# Variants of a minibinder against a bacterial AraC-like DNA-binding protein

Target, the AraC-like DNA-binding protein: MALEINTIEAERLRELAALIARYSTGDGIHATAVKGMSCIRLSEPNLKLPSVYQPSICVIVQGAKQVLLEEEIYRYAPPQFLAVSVDLPLLGQVVEASAERPYLCLQIAIDPRQIGELIAQSGDASWTRGDTERGLFVGELDGVTQEAVLRLARLLDTPKDVPMLAPMMLRELHYRLLSGEYGSVIAQMAIAGSNTHKIGQILRRIKTHLATPMRVEELAAMANMSPSSFHQHFKAVTAMSPLQYQKRLRLTEARQILLSENIDAATTAYRVGYESPSQFSREYARMFGAPPMRDIAEIRGAP

Starting minibinder: LRERLRFSSATEAIRFVNRFLFSLGQTPSAYVFLDKARREGMSAEDVVDYMLKNYSDELIEEFIRKQ

Modelled complex:
Amino acid sequence: MALEINTIEAERLRELAALIARYSTGDGIHATAVKGMSCIRLSEPNLKLPSVYQPSICVIVQGAKQVLLEEEIYRYAPPQFLAVSVDLPLLGQVVEASAERPYLCLQIAIDPRQIGELIAQSGDASWTRGDTERGLFVGELDGVTQEAVLRLARLLDTPKDVPMLAPMMLRELHYRLLSGEYGSVIAQMAIAGSNTHKIGQILRRIKTHLATPMRVEELAAMANMSPSSFHQHFKAVTAMSPLQYQKRLRLTEARQILLSENIDAATTAYRVGYESPSQFSREYARMFGAPPMRDIAEIRGAP
Amino acid sequence: LRERLRFSSATEAIRFVNRFLFSLGQTPSAYVFLDKARREGMSAEDVVDYMLKNYSDELIEEFIRKQ
């Protein structure tokens, strides 16, 4: 019984790995015919890469990865998954990968509206209870959830079935996540009036108004919270203050601008909302390990 | 499509692909591309070949329209 169960899980992981590899023709993130689902492949370990993760699960089937949220380290390897319930600036690093055994991961977006509909349809109030928790966690999928993921991935081999069957399989996957060990955390992202949901909306506002000076009292009022309660819940979800969150997003955007456009560091600083180019350069160097123009030169390999 | 992807230098081609990949929200893919371009010393033509091999014409055409 126990050996047979472990064999079944190993077979699911092997089939998932084969599917992910088939639909990832090179290193990187590969969108699939299933909306919100991507195959991820990397043939070697990488440096820490800053990016803003959106609500999703990342099911790792081969290799190992870690993400850093401030000083918190979240390591995961098969049969684990990473869940992100709000927009979070993370440093991601694949730590185990080779050409012979690449890192393989299936990323599936979580739709808060579907979670909310499932909660409403069930009539079960038990999902509505929970404290404000960190906006990410590492867990293990149970067998029925692993099968739901596998059936969804198999649709890639039958693309004409995707328009009809993918919505149904995604709905099942959302239900399995709600019904499983982590259901309270998943539910909080969708419950209107929950602190996690309110903070998630504030995070999107910060992201869409990135260059605007921050007014914490205004953000707290938007969340229907006192300033002290807002800071408490904001830090519970993101591990950082509102100002630190904005800084992480600004610096991440600035690096993308510098890599993508022919403009200088001072212009970039103003564009992302800094008033002092010298402060921008210091904070950029603290985050990325080098001042802006040196960092870009190192990434490009220019002399 | 390829005819609209003409660049005066490898640097300009690389910037274009970076903008494209970042516009898709694919930060890790942009860094994978940058590392490959650096290690292989990609020409502008090599960069265009990479883009056309790894991304659909539809995505690329949509991005060009937004430029």
């Amino acid at each position: 019984m126990a050996l047979e169960i472990n064999t079944i899980e190993a077979e699911r992981l092997r089939e998932l790995a084969a599917l992910i590899a088939r639909y990832s023709t090179g290193d990187g993130i590969h969108a699939t015919a299933v909306k919100g689902m991507s195959c991820i492949r990397l043939s070697e370990p990488n440096l820490k890469l800053p990016s803003v993760y959106q609500p999703s699960i990342c099911v790792i089937v081969q290799g190992a990865k870690q993400v850093l949220l401030e000083e918190e380290i979240y390591r995961y390897a098969p049969p684990q998954f990473l869940a992100v319930s709000v927009d979070l600036p993370l440093l991601g690093q694949v730590v185990e990968a080779s050409a012979e055994r690449p890192y393989l991961c299936l990323q599936i977006a979580i739709d808060p509206r579907q979670i909310g509909e499932l909660i409403a349809q069930s009539g079960d109030a038990s999902w509505t209870r929970g404290d404000t928790e960190r906006g990410l966690f590492v867990g293990e999928l149970d067998g029925v959830t692993q099968e739901a993921v596998l059936r969804l991935a198999r649709l890639l081999d039958t693309p004409k079935d995707v328009p009809m069957l993918a919505p149904m399989m995604l709905r099942e996957l959302h239900y399995r996540l709600l019904s499983g060990e982590y259901g309270s955390v998943i539910a909080q992202m969708a419950i209107a009036g929950s602190n996690t949901h309110k903070i998630g909306q504030i995070l999107r506002r910060i992201k869409t108004h990135l260059a605007t000076p921050m007014r914490v009292e205004e953000l707290a009022a938007m969340a229907n919270m006192s300033p002290s309660s807002f800071h408490q819940h904001f830090k519970a979800v993101t591990a950082m203050s509102p100002l630190q969150y904005q800084k992480r997003l600004r610096l991440t955007e600035a690096r993308q601008i510098l890599l993508s456009e022919n403009i200088d560091a001072a212009t970039t600083a103003y564009r992302v909302g800094y008033e002092s180019p010298s402060q921008f350069s210091r904070e950029y160097a603290r985050m990325f390990g080098a001042p802006p123009m040196r960092d870009i030169a190192e990434i490009r390999g220019a002399p | 499509l390829r005819e609209r992807l003409r660049f005066s230098s490898a640097t300009e081609a690389i910037r274009f692909v970076n903008r494209f990949l970042f516009s898709l929200g694919q930060t890790p893919s942009a860094y994978v591309f940058l590392d490959k371009a650096r290690r292989e010393g990609m020409s502008a033509e090599d960069v265009v070949d990479y883009m056309l091999k790894n991304y659909s014409d539809e995505l690329i055409e949509e991005f060009i329209r937004k430029q």

All structures and outcomes here were computed predictions rather than measurements.

## Trial 1: Arg19Leu

Predicted binding to the target after Arg19Leu was sharply reduced. Arg19, in the binder's first helix, had rested against target Ser260 and hydrogen-bonded to its backbone. With leucine there, the binder could not be placed reliably on the target. A leucine side chain cannot donate a hydrogen bond, which may explain the loss. The starting design remained the incumbent.

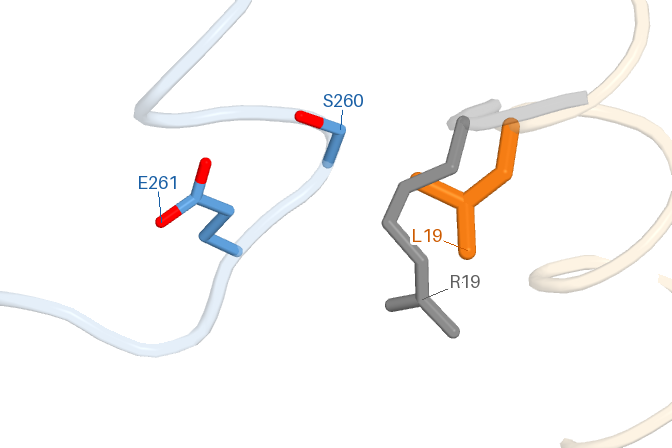
Arg19Leu beside target Ser260 and Glu261, with the old side chain in gray, the new one in orange and target residues in blue. Dashes in these pictures mark polar contacts in a single prediction; the discussion ignores those that don't recur across predictions.

## Trial 2: Arg15Leu + Arg19Asp

Under Arg15Leu + Arg19Asp, modelled binding was far worse. Binder Arg15, a helical turn from Arg19, had lain along target Ser260, Glu261 and Asn262 and hydrogen-bonded to the last of these. No dependable complex emerged. Removing both arginines and adding a negative charge near Glu261 plausibly spoiled the match with this polar patch, although the mutations' effects could not be separated. Neither was kept.

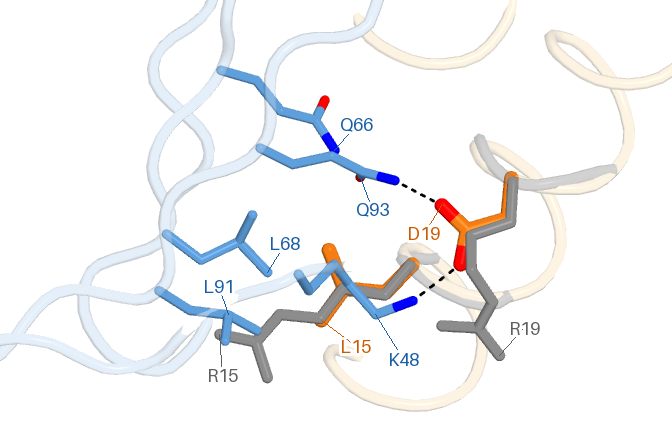
Arg15Leu + Arg19Asp, with the old binder laid onto the new pose and target Lys48, Gln66, Leu68, Leu91 and Gln93 drawn.

## Trial 3: Pro28Gln

The Pro28Gln variant's predicted binding far outperformed the incumbent's. Pro28, near the start of the binder's second helix, had touched Ile29 on a target strand. Glutamine kept that contact and added a hydrogen bond to the backbone of target Arg41, while binder Thr27 lost its hydrogen bond to target Gln256. A longer, more flexible side chain probably fitted this surface better than proline's compact ring. The variant became the incumbent.

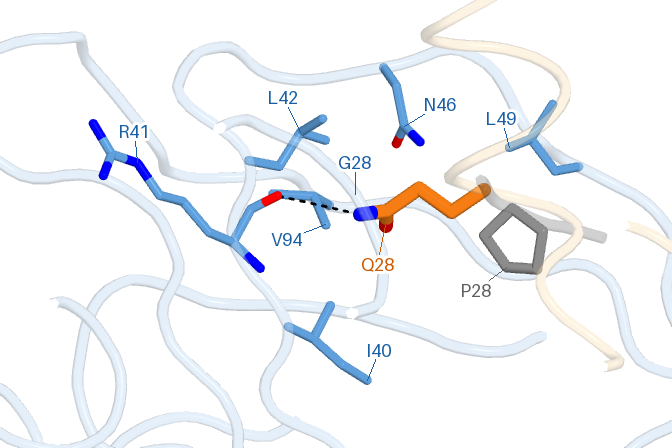
Pro28Gln among target residues including Ile40, Arg41, Leu42 and Leu49.

## Trial 4: Leu59Ala

With Leu59Ala, the binder was predicted to bind about as tightly as the incumbent. Position 59 lay in the binder's fourth helix, where neither leucine nor alanine made lasting contact with the target, so shortening the side chain presumably left the interface alone. The mutation was not carried forward.

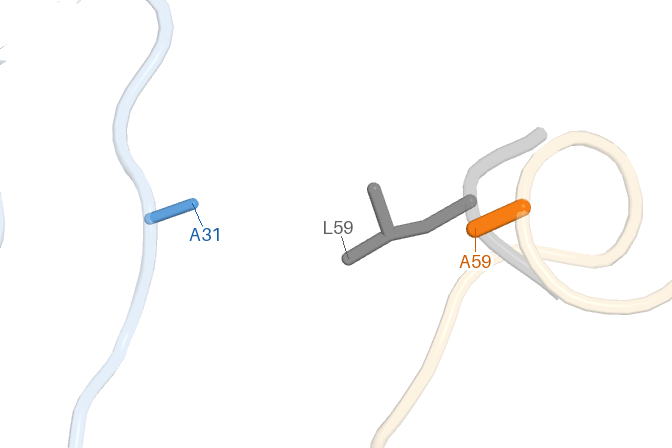
Leu59Ala, shown with target Ala31.

## Trial 5: Gln26Ile + Val32Phe

The computed binding outlook for Gln26Ile + Val32Phe was strongly negative. Gln26, in the loop between the binder's first two helices, had touched target Ile29, and Val32 in the second helix had touched target Asp27. The variant had no trustworthy placement. A phenyl ring may have crowded the target loop, or a branched isoleucine may have strained the binder's own. Both mutations were dropped.

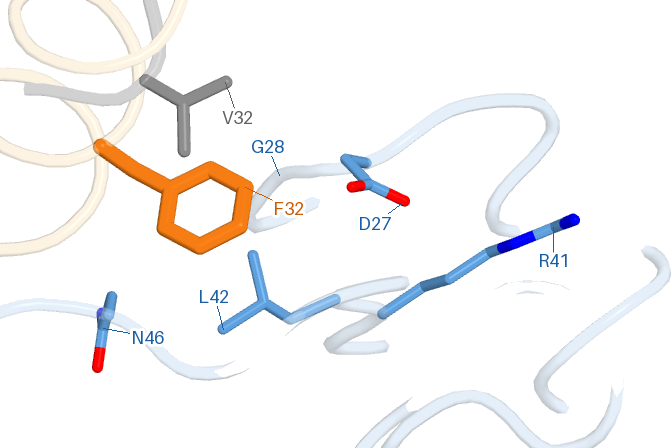
Val32Phe with target Asp27, Gly28, Arg41, Leu42 and Asn46.

## Trial 6: Leu34Glu

With Leu34Glu, predicted binding weakened greatly. Leu34, in the binder's second helix, had sat against target Leu259 and Ile299, a hydrophobic patch on the target's helices. Glutamate left the binding mode uncertain, probably because a carboxylate is costly to bury against aliphatic side chains. Leucine stayed.

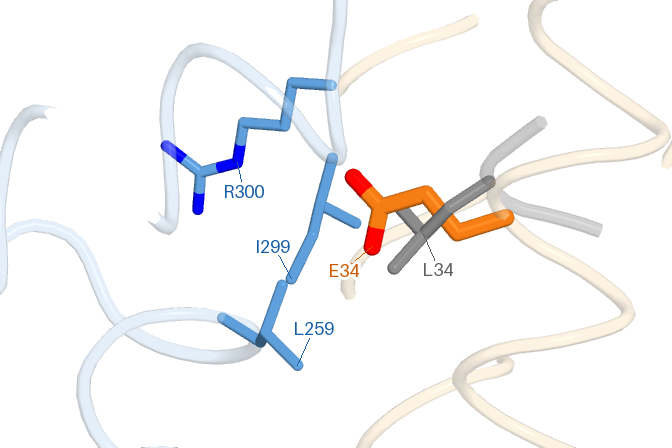
Leu34Glu with target Leu259, Ile299 and Arg300.

## Trial 7: Phe22Gln + Leu34Tyr

Modelled binding after Phe22Gln + Leu34Tyr was greatly reduced. Phe22, in the binder's first helix, had covered target Gln256 and Leu259, and binder Leu34 had met the same leucine from the second helix. No credible complex was obtained. Glutamine removed an aromatic surface and tyrosine added bulk, and either could have upset the packing around Leu259. The incumbent stood.

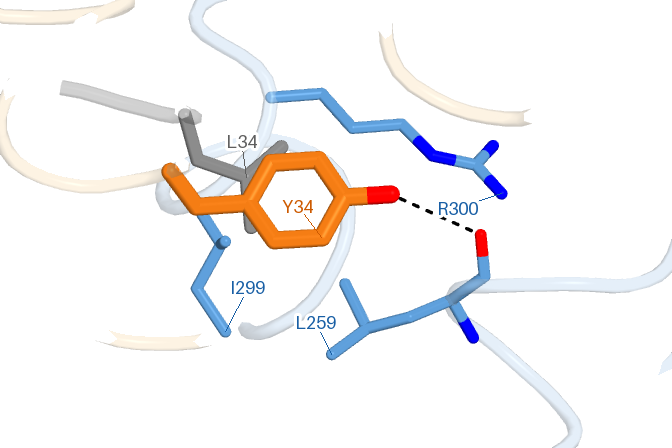
Leu34Tyr from the double variant, with target Leu259, Ile299 and Arg300.

## Trial 8: Ser29Met

Under Ser29Met, predicted binding was worse. Ser29, in the binder's second helix, had hydrogen-bonded to the backbone of target Ile29. Methionine traded that bond for packing against target Gly28, Ile29 and Leu42.

The rest of the interface shifted too. Binder Phe22 reached target Ser260, and binder Thr27 and Gln28 formed hydrogen bonds to target Gln256 and Ser51, respectively. Meanwhile, binder Arg15 lost its bond to target Asn262, and binder Gln28 and Val32 drew away from target Ile29 and Asp27. A small hydroxyl group seemed to seat the helix better than a long nonpolar chain, and serine was retained.

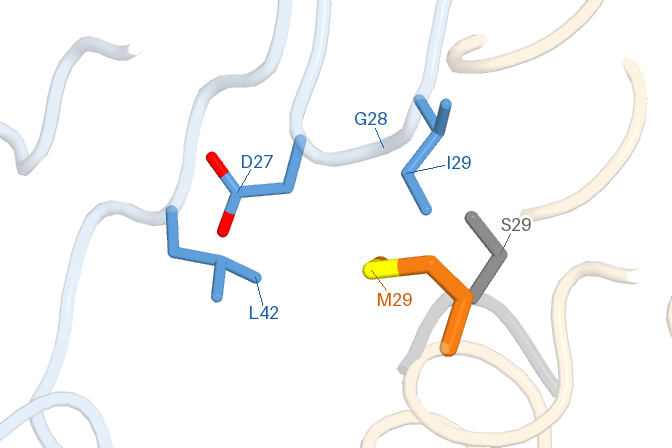
Ser29Met with target Asp27, Gly28, Ile29 and Leu42.

## Trial 9: Arg38Leu

The Arg38Leu variant's computed binding fell far short of the incumbent's. Arg38, late in the binder's second helix, had stretched along target Arg300 and Gly301. With leucine, no bound arrangement was well supported. The arginine had shown no salt bridge or hydrogen bond, so its contacts did not readily explain so large a loss. It stayed in the design.

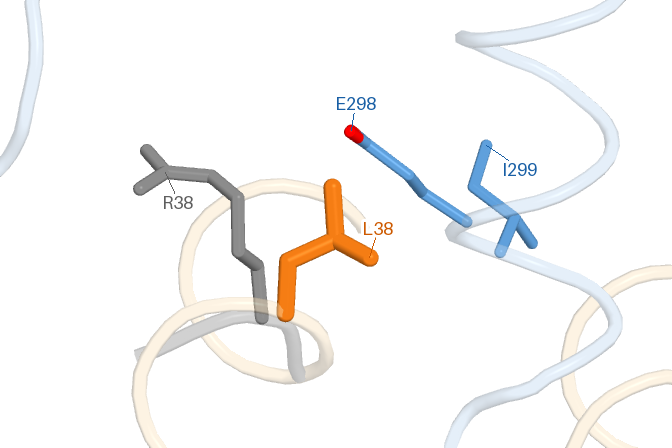
Arg38Leu, with the old binder laid onto the new pose and target Glu298 and Ile299 drawn.

## Trial 10: Phe22Trp + Leu34Val

With Phe22Trp + Leu34Val, the binder was expected to bind much less tightly. Both original residues had contacted target Leu259, and the variant could not be positioned with any certainty. The replacements were still hydrophobic, one larger and one smaller, which suggested that shape mattered at one or both sites. Neither was adopted.

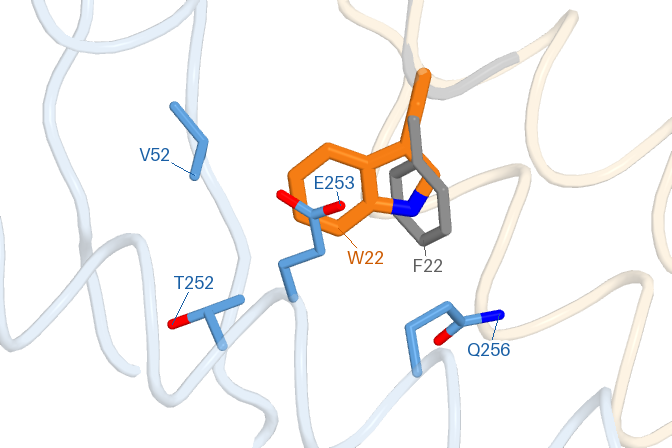
Phe22Trp, with the old binder laid onto the new pose and target Val52, Thr252, Glu253 and Gln256 drawn.

## Trial 11: Tyr31Gln

The predicted binding outlook for Tyr31Gln was strongly negative. Tyr31, in the binder's second helix, had nestled among target Leu49, Arg255, Leu259 and Ile299 and hydrogen-bonded to Arg255, linking the strand and helical parts of the site. Glutamine gave no reliable complex. Its amide can form hydrogen bonds, but probably could not replace the ring's broad packing surface. Tyrosine was kept.

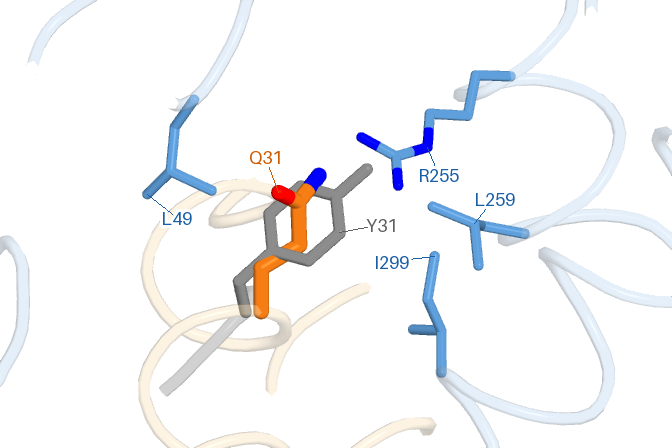
Tyr31Gln with target Leu49, Arg255, Leu259 and Ile299.

## Trial 12: Thr27Leu

With Thr27Leu, modelled binding weakened severely. Thr27 had touched target Ser51 from the very start of the binder's second helix, and leucine left the binder's position unresolved. Threonine often stabilizes the start of a helix, and leucine may also have been too large here, but the contacts did not settle the cause. The incumbent was unchanged.

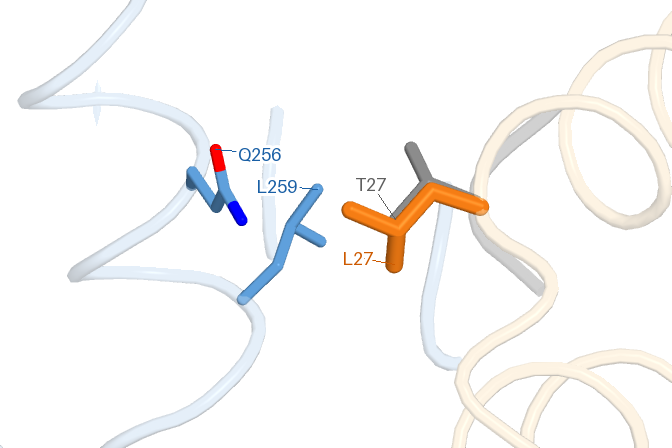
Thr27Leu, with the old binder laid onto the new pose and target Gln256 and Leu259 drawn.

## Trial 13: Gln28Tyr

Predicted binding after Gln28Tyr was much reduced. Tyrosine kept the contact with target Ile29, reached target Leu49 and Ser51, and hydrogen-bonded to target Lys65 in place of the Arg41 backbone. Binder Thr27 regained its bond to target Gln256, but binder Arg15 and Tyr31 lost theirs to target Asn262 and Arg255. Accommodating the rigid ring may have displaced the binder, so that local gains came at the expense of the overall fit. The incumbent kept glutamine.

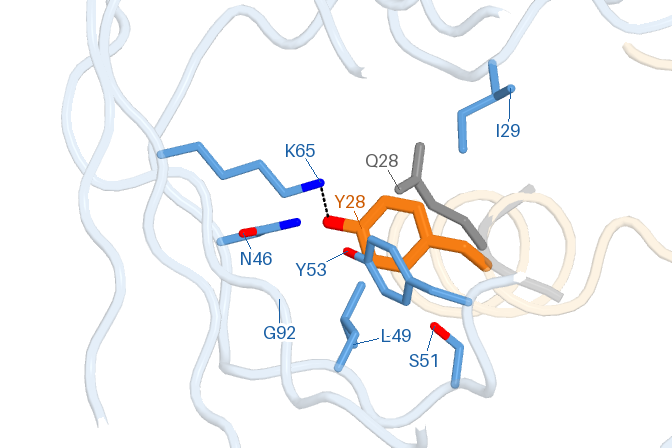
Gln28Tyr, with the old binder laid onto the new pose and target residues including Ile29, Leu49, Ser51 and Lys65.

## Trial 14: Thr11Asp

Under Thr11Asp, computed binding was better. Thr11, in the binder's first helix, had made no persistent contact with the target, whereas aspartate formed a salt bridge with target Arg300. Binder Ile14 also came against Arg300, while binder Arg15 lost its hydrogen bond to target Asn262, a bond that thus appeared dispensable. The new charge pair probably drove the gain, and may have offset repulsion between binder Arg15 and target Arg300. Thr11Asp joined Pro28Gln in the incumbent.

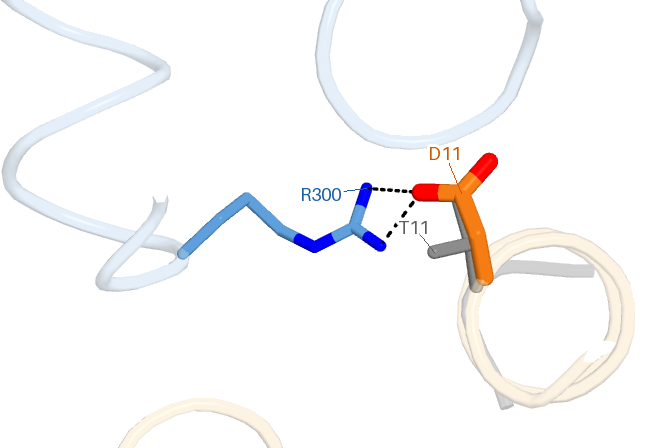
Thr11Asp with target Arg300.

## Trial 15: Leu34Tyr

The Leu34Tyr variant's predicted binding underperformed the incumbent's by a wide margin. Where leucine had met target Leu259 and Ile299, tyrosine yielded no convincing complex, perhaps because its ring and hydroxyl were too bulky or polar for the patch. This mutation alone could therefore have accounted for trial 7, leaving the effect of Phe22Gln unknown. It was discarded.

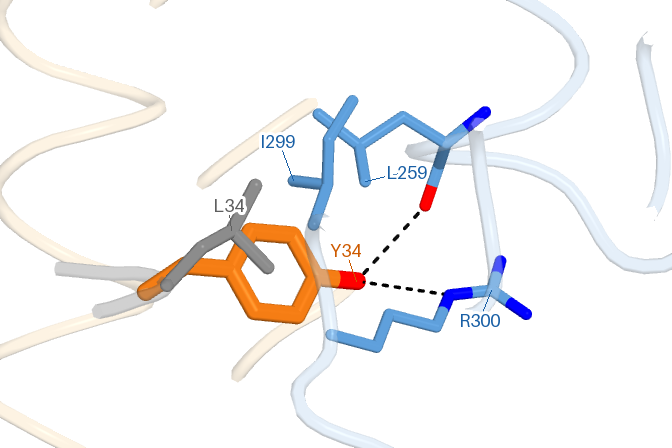
Leu34Tyr with target Leu259, Ile299 and Arg300.

## Trial 16: Ile14Thr + Gly25Ala

With Ile14Thr + Gly25Ala, the binder was predicted to bind far less tightly. In the binder's first helix, Thr14 touched target Arg300 as isoleucine had, and in the following loop Ala25 only grazed target Ile29, as glycine had. Binder Arg15 newly pressed against Arg300. These modest changes did not explain the size of the drop, though closer like charges, a smaller nonpolar surface or a stiffer loop could have contributed. Neither mutation was kept.

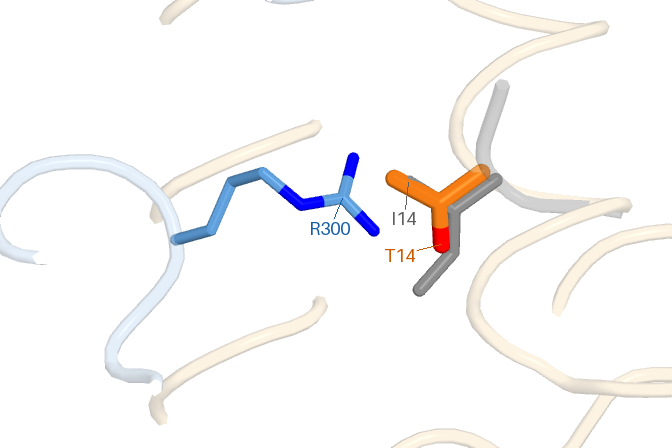
Ile14Thr with target Arg300.

## Trial 17: Asn18Leu + Gln28Leu

The modelled binding outlook for Asn18Leu + Gln28Leu was positive. In the binder's first helix, Leu18 gave up asparagine's hydrogen bond to the backbone of target Leu259 but still lay against Leu259 and Ser260. Binder Leu28 gave up the bond to target Arg41, kept target Ile29 and reached target Leu49.

Elsewhere, binder Arg15 gained a hydrogen bond to the Leu259 backbone, and binder Phe22 and Thr27 gained contact with target Ser260 and Leu49. Binder Ile14, Tyr31 and Leu34 lost their packing against target Arg300, Arg255 and Leu259, respectively. The leucines plausibly suited their hydrophobic neighbors while Arg15 took over the vacated backbone bond, but neither mutation could be credited separately. Both were carried forward.

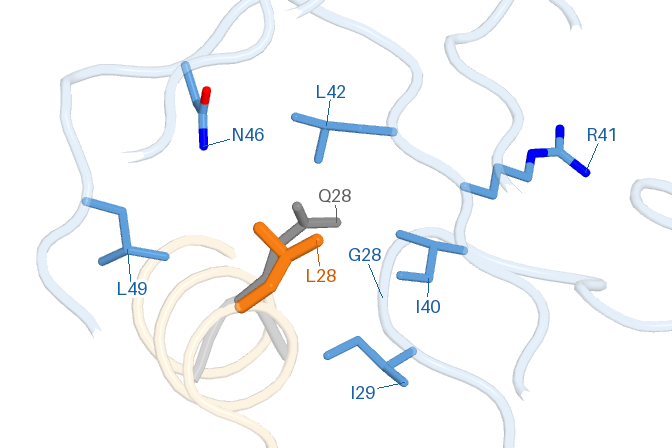
Gln28Leu among target residues including Ile29, Arg41, Leu42 and Leu49.

## Thr11Asp + Asn18Leu + Pro28Leu

The best design overall differed from the start by Thr11Asp + Asn18Leu + Pro28Leu. Its predicted binding was far better than the starting design's, and its interface was modelled with confidence.

Final minibinder: LRERLRFSSADEAIRFVLRFLFSLGQTLSAYVFLDKARREGMSAEDVVDYMLKNYSDELIEEFIRKQ

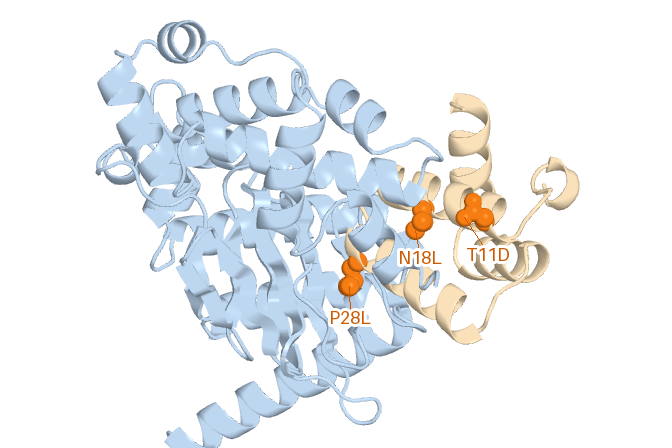
The whole final complex, with the target in pale blue, the binder in pale orange and the side chains from Thr11Asp + Asn18Leu + Pro28Leu as orange spheres.

## What the predictions favored

Along the binder's first helix, the predictions favored an acidic residue at position 11 opposite target Arg300, and arginines at 15 and 19 to donate hydrogen bonds to the target backbone from Leu258 to Glu261. Target Leu259 was best surrounded by nonpolar and aromatic side chains, supplied by binder Leu18, Phe22 and Tyr31, with the tyrosine also bonding to target Arg255. Binder positions 15, 18 and 22 were never changed alone, so their individual preferences were less certain.

Facing the target's strands, the second helix did best with a small threonine at 27, a medium-sized, nonaromatic glutamine or leucine at 28, and a serine at 29 to bond to the backbone of target Ile29. Farther along, Arg38 was preferred to leucine, and Leu34 to glutamate or tyrosine, although Leu34 was no longer among the steady contacts in the final complex.

The predictions disfavored replacing the binder's arginines at 19 or 38 with leucine, removing the ring at 31, putting negative charge or bulk at 34, and crowding positions 27 to 29 with oversized side chains, even when those added local contacts.